# Side-chain replacements in a minibinder against a Streptomyces protein

The target is a peptidoglycan binding-like domain-containing protein from Streptomyces.

Target sequence: MAQGPDDICNFTDSRPTLQRGSSGAAVQQAQCYLNQAIGAGLDEDGDFGRLTQSATRDFQRCAGIVVDGRIGAQTWSFLSFWANAPGAPFC

Starting binder sequence: EERRKLNEIFRIATQMVTEDVADEEDRKLALETVESFLKGGPPVPVKFINPKPASPEERDKALDEFLDEIERKYGIDVSDIRHKFRR

Predicted starting complex, target first:
């Protein structure tokens, strides 16, 4: 995972499974990644609510991975990859 | 368009790493899956046979060979994918 001073998002290096109702720095990290990867426009407030779930599904659909609105290891890997990719949003 | 191609390569590469794939037939399947997409086909789920779990060295070698072949044959820059999985 591209985490550290070179990562565009630096809230935490923790990668727990996240879903609707999750909270904390890992949610802020995911929101930051979603904003970078697809221009989701989320507040990076650390609350995994309806808007964060919808953006997660949008990203998963665009990336061609399981569209379940939850952030597990696969979704974390794709998020960090595309959030740090140079250029315009992935999707 | 180029991002869709890179995303497909990344999807297959990620699966190879998470499933510790090194078998020659599975590597050929990974290549064929990517090639089908590059020729305009839809993304296809891959099911590796993976008859014996690979060591990290065998897995990393198989991944490098997969990426090298795509880079050589199609001229796609896979350096970001290679760095993602570098030990």
């Amino acid at each position: 995972m591209a985490q550290g001073p070179d990562d565009i998002c630096n809230f935490t290096d923790s990668r727990p499974t996240l879903q609707r109702g999750s909270s904390g720095a890992a949610v802020q990290q995911a929101q930051c990644y979603l904003n970078q990867a697809i221009g989701a426009g989320l507040d990076e407030d650390g609350d995994f609510g309806r808007l964060t779930q919808s953006a997660t599904r949008d990203f998963q659909r665009c990336a061609g991975i399981v569209v379940d609105g939850r952030i597990g290891a696969q979704t974390w890997s794709f998020l960090s990859f595309w959030a740090n990719a140079p250029g315009a949003p992935f999707c | 368009e180029e991002r869709r191609k890179l995303n497909e390569i990344f999807r297959i590469a990620t699966q190879m790493v998470t499933e510790d794939v090194a078998d020659e037939e599975d590597r050929k399947l990974a290549l064929e899956t990517v090639e089908s997409f590059l020729k305009g086909g839809p993304p296809v789920p891959v099911k590796f046979i993976n008859p014996k779990p690979a060591s990290p060295e065998e897995r990393d070698k198989a991944l490098d060979e997969f990426l090298d072949e795509i880079e050589r044959k199609y001229g796609i820059d896979v350096s970001d994918i290679r760095h993602k999985f570098r030990r």

Every structure and every effect on binding described here comes from computational prediction, not from measurement.

## Trial 1: R to L at position 3

In the starting binder, which is the first baseline, R3 on helix 1 lies against target W82 and F90 and hydrogen-bonds to the target backbone at P86, A88 and P89. Incorporating leucine is predicted to reduce affinity. The variant has no reliable placement on the target, perhaps because leucine offers neither hydrogen bonds nor a broad, flat surface in their place.

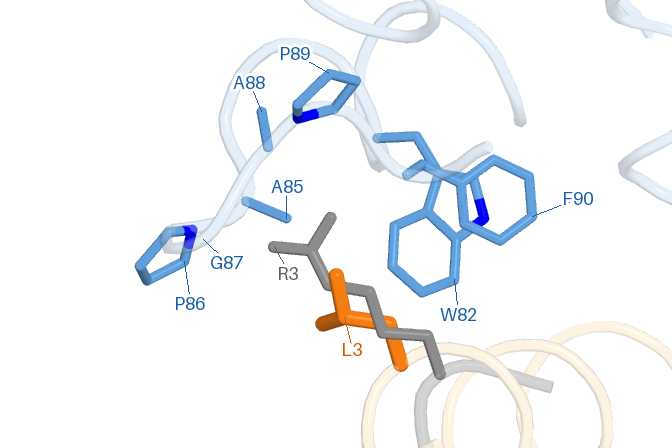
R to L at position 3, with the old side chain gray, the new one orange, and target residues, including W82 and F90, blue. The close-ups each come from a single predicted structure, whose polar contacts are dashed; only those that persist from model to model count as bonds in the text.

## Trial 2: L to Q at position 6, H to E at position 83

Binder L6, on helix 1, touches target F81 and W82, while binder H83, on helix 4, has no steady partner. What this variant is expected to do to binding is reduce it. Its position on the target is uncertain. A polar amide may suit the aromatic rings poorly, though the glutamate could also contribute.

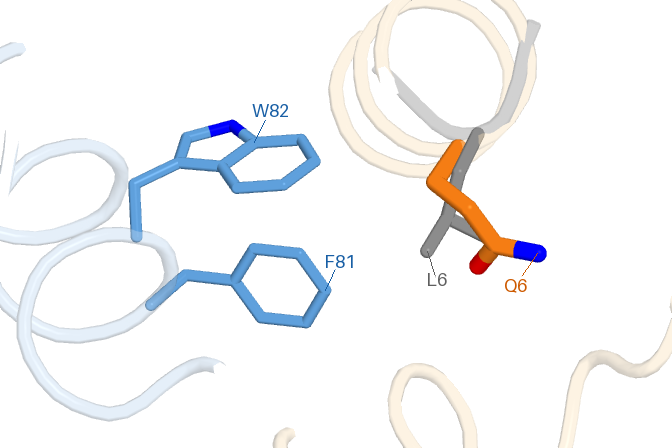
L to Q at position 6, overlaid on the baseline pose beside target F81 and W82.

## Trial 3: F to I at position 10

Binder F10, on helix 1, rests against target S77, F78 and F81. The predicted binding outlook for isoleucine is likely negative. No dependable complex emerges, and the smaller, branched side chain probably cannot cover the surface that the ring does.

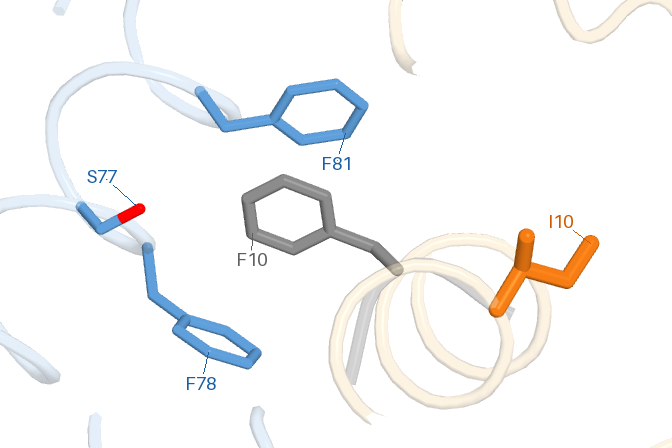
F to I at position 10, overlaid on the baseline pose beside target S77, F78 and F81.

## Trial 4: N to M at position 7, R to L at position 11

On helix 1, binder N7 hydrogen-bonds to target W82 and the A63 backbone and touches W82 and F90. Binder R11 leans on target F78. Incorporating both replacements is predicted to lower affinity. The new contacts are unresolved, but methionine cannot reproduce the amide's hydrogen bonds, which is one plausible cause.

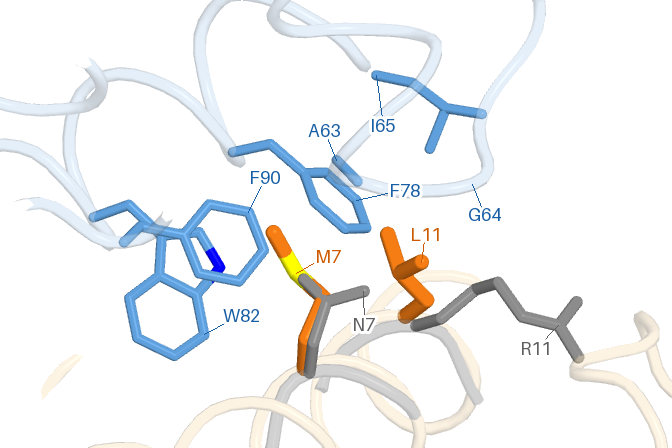
N to M at position 7 and R to L at position 11, on the baseline pose near target A63, F78 and W82.

## Trial 5: R to D at position 3, L to V at position 6

Binder R3 and L6 both meet target W82, and the arginine also bonds to the target's loop backbone. Relative to the baseline, this variant is computed to weaken binding. It cannot be placed with confidence. Both side chains become shorter, so lost reach may be responsible.

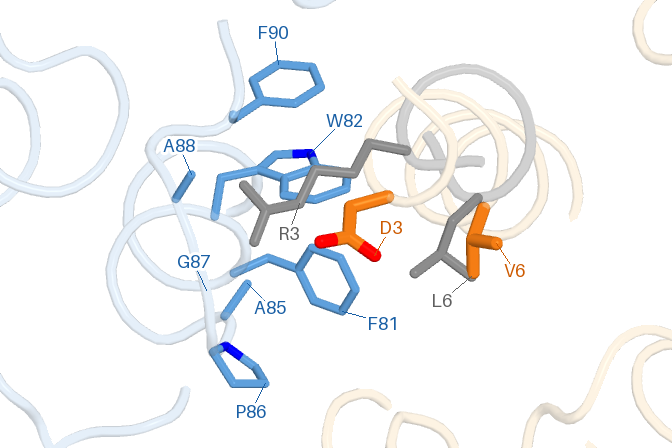
R to D at position 3 and L to V at position 6, on the baseline pose near target F81, W82 and F90.

## Trial 6: R to F at position 11

Binder R11, which contacts target F78, now changes alone. The modelled outlook for binding is unfavorable. No trustworthy pose results, which suggests that a rigid, bulky ring fits poorly here despite its aromatic neighbor.

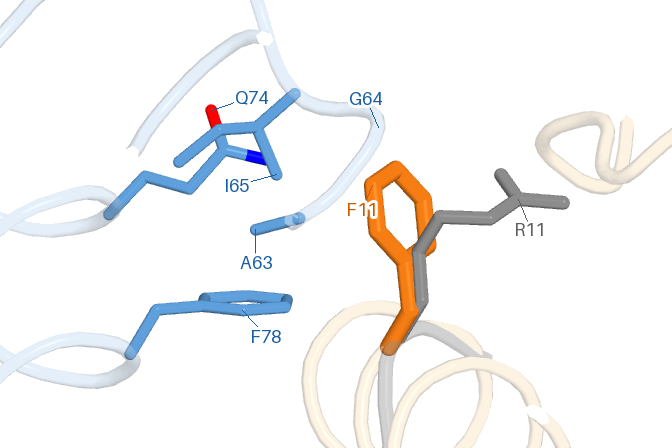
R to F at position 11, on the baseline pose near target I65, Q74 and F78.

## Trial 7: N to F at position 7, I to V at position 81

Binder N7 bonds to target A63 and W82, and binder I81, on helix 4, touches target F81. Incorporating this pair is expected to reduce affinity, so the starting design remains the baseline. The variant's geometry is uncertain; lost hydrogen bonds, crowding by the ring or valine's shorter reach could each matter.

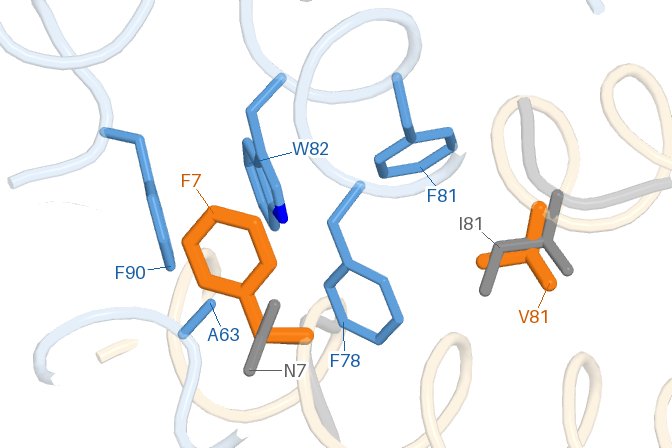
N to F at position 7 and I to V at position 81, on the baseline pose near target A63, F81 and W82.

## Trial 8: D to M at position 80, R to K at position 86

Binder D80, on helix 4, touches target F81, while the binder's loop residue R86 makes no lasting contact. What this variant is predicted to do to binding is improve it, and it becomes the baseline. M80 retains target F81 and reaches A85 and P86, whereas binder K86 stays unengaged. Exchanging a charge for a flexible hydrophobic chain probably suits this nonpolar patch, although neither replacement is tested alone.

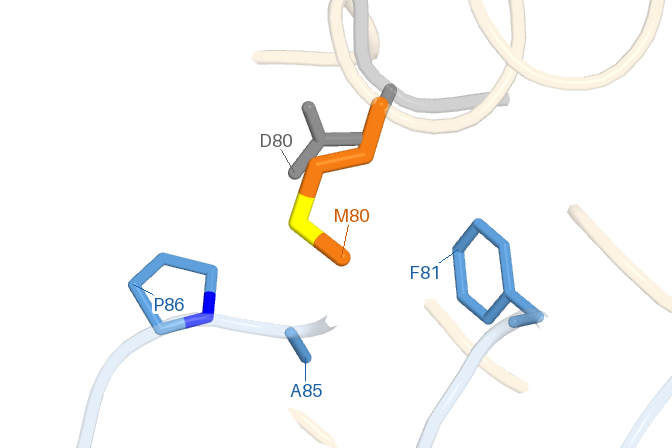
D to M at position 80, with target F81, A85 and P86.

## Trial 9: T to Q at position 14

Binder T14, on helix 1, only grazes target S77. The computed binding outlook for glutamine is likely positive, and it joins the baseline. Q14 hydrogen-bonds to S77, apparently because its longer side chain spans the gap.

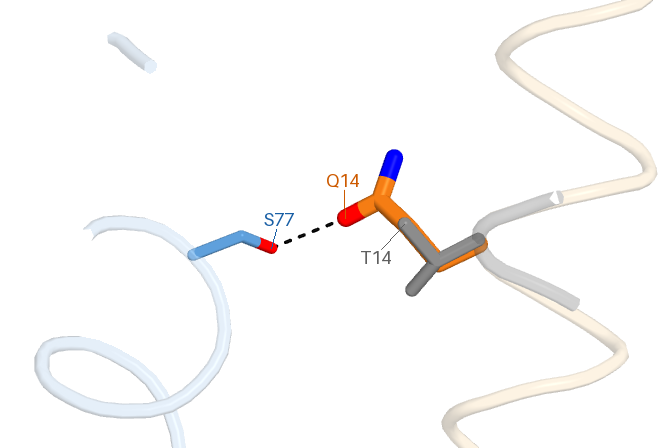
T to Q at position 14, with target S77.

## Trial 10: F to W at position 10

Binder F10 still sits against target S77, F78 and F81. Incorporating tryptophan is predicted to reduce affinity sharply. W10 touches the same residues, so the contacts do not explain the loss; the larger ring may fit less comfortably.

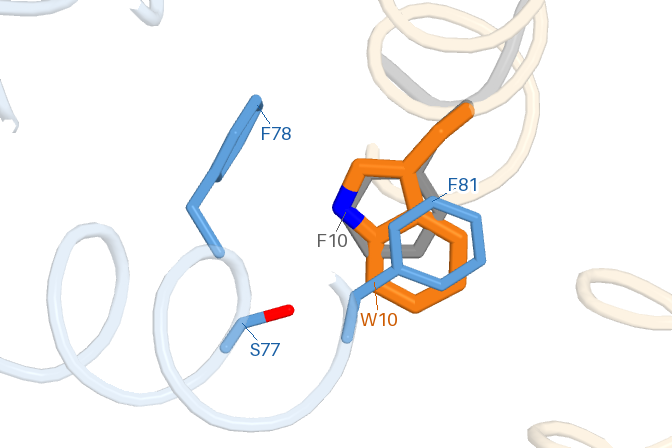
F to W at position 10, with target S77, F78 and F81.

## Trial 11: N to Q at position 7, L to Y at position 29

Binder N7 hydrogen-bonds to target A63 and W82, while binder L29, on helix 2, has no stable target contact. This variant is expected to bind far more weakly than the baseline. No clear binding arrangement appears. Glutamine's extra carbon may misalign the amide, though tyrosine could also disturb the binder's fold.

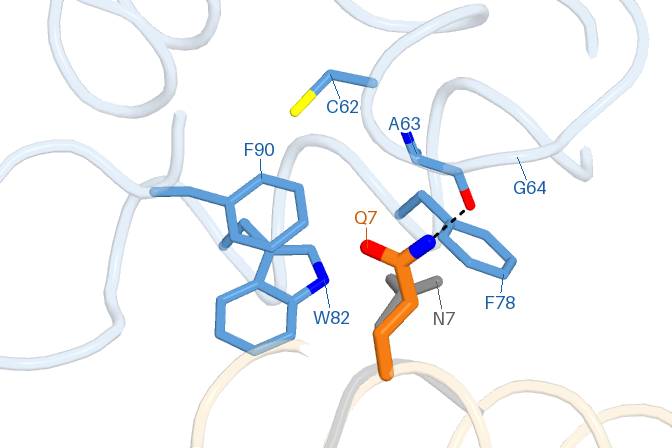
N to Q at position 7, with target A63, W82 and F90.

## Trial 12: F to W at position 10, K to Q at position 84

Binder F10 contacts target S77, F78 and F81. Binder K84, on helix 4, hydrogen-bonds to target S80 and touches F81. The predicted binding outlook is likely negative, and the baseline stands. W10 bonds to target S77 while touching F78 and F81. Binder Q84 touches F81 and bonds to its backbone, but binder L6 loses hold of that residue. The new hydrogen bonds seem insufficient to offset the oversized ring.

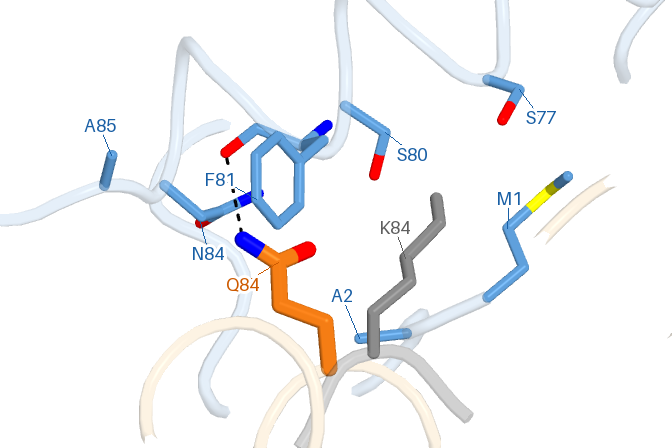
K to Q at position 84, with target M1, S80 and F81.

## Trial 13: R to G at position 11, Q to L at position 14

Binder R11 lies on target F78, and binder Q14 bonds to target S77. Incorporating both replacements is predicted to boost affinity, and both are carried forward. G11 scarcely reaches F78, but L14 now covers S77 and F78. Leucine may take over the packing in space that glycine frees, although their contributions cannot be separated.

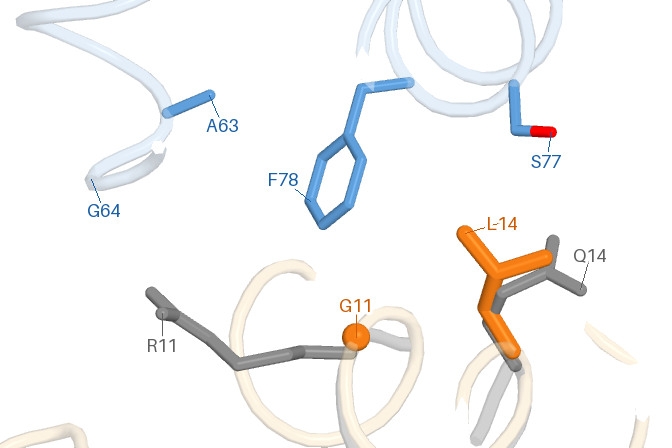
R to G at position 11 and Q to L at position 14, with target S77 and F78.

## Trial 14: F to Y at position 10, I to M at position 81

Binder F10 and I81 both touch target F81, with F10 also meeting target S77 and F78. What this variant is computed to do to binding is reduce it greatly. Its pose is unresolved. Tyrosine's hydroxyl may be hard to accommodate, but methionine could share the blame.

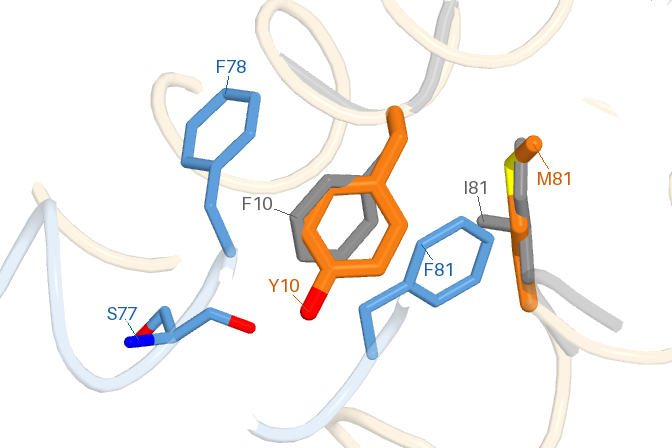
F to Y at position 10 and I to M at position 81, on the baseline pose near target S77, F78 and F81.

## Trial 15: R to W at position 3, K to A at position 84

Binder R3 contacts target W82 and F90 and bonds to the nearby loop backbone. Binder K84 touches target M1 and F81 and bonds to S80. The modelled binding outlook is likely positive, and the pair enters the baseline.

W3 lies against target W82, F90 and C91, while binder A84 keeps only target F81. Elsewhere, binder F10 gains target M1 and binder N7 loses target F90. A broad indole ring may repay the lost hydrogen bonds in a way that leucine cannot, though the gain belongs to the pair.

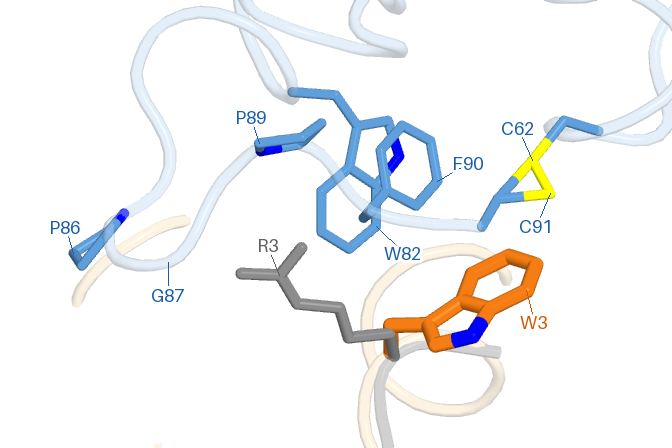
R to W at position 3, with target W82, F90 and C91.

## Trial 16: F to L at position 10, M to I at position 80

Binder F10 touches target M1, S77, F78 and F81, and binder M80 spans target F81, A85 and P86. Incorporating these replacements is predicted to reduce affinity severely, so neither is kept. No credible pose is found. Both new residues are hydrophobic, which suggests that shape and reach matter as well.

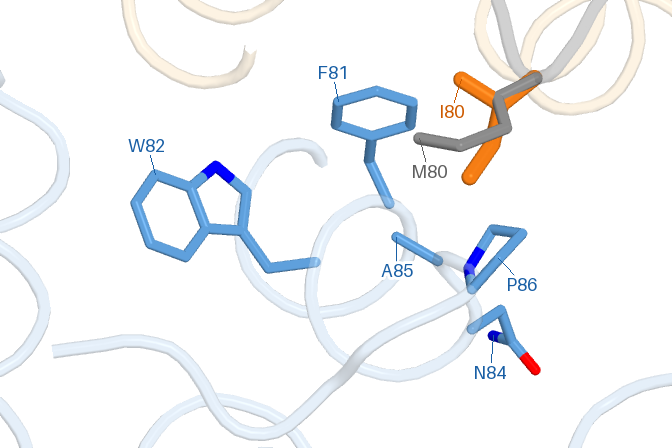
M to I at position 80, with target F81, A85 and P86.

## The resulting design

The best design is the trial 15 variant, which is predicted to bind far better than the start. It carries W3, G11, L14, M80, A84 and K86.

Final binder sequence: EEWRKLNEIFGIALQMVTEDVADEEDRKLALETVESFLKGGPPVPVKFINPKPASPEERDKALDEFLDEIERKYGIDVSMIRHAFKR

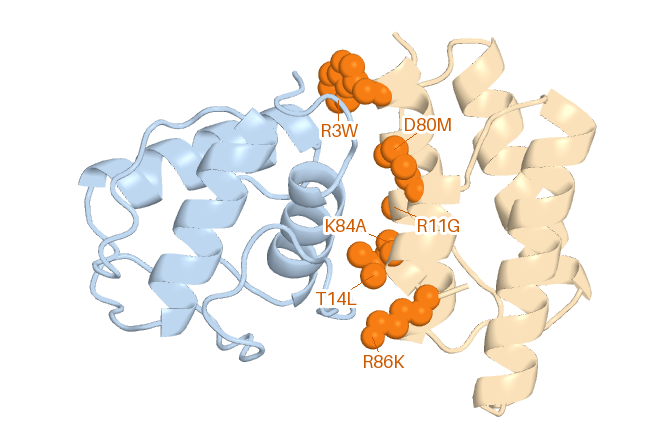
The final complex, with the target pale blue, the binder pale orange and side chains that differ from the start as orange spheres.

The predictions favor a binder that covers the target's aromatic F78, F81, W82 and F90 with closely fitted, mostly nonpolar side chains. On binder helix 1, they favor a broad ring at position 3, leucine at 6, phenylalanine at 10, and leucine at 14 paired with glycine at 11. Asparagine at 7 supplies the hydrogen bonds, to target A63 and W82. On helix 4, they favor methionine at 80, isoleucine at 81 and alanine at 84 around target F81, with binder F85 against target M1.

The predictions disfavor leucine at binder position 3, phenylalanine at 11, and either a smaller or a larger side chain at 10. Paired replacements also argue, less directly, against changing the binder's L6, N7 or I81.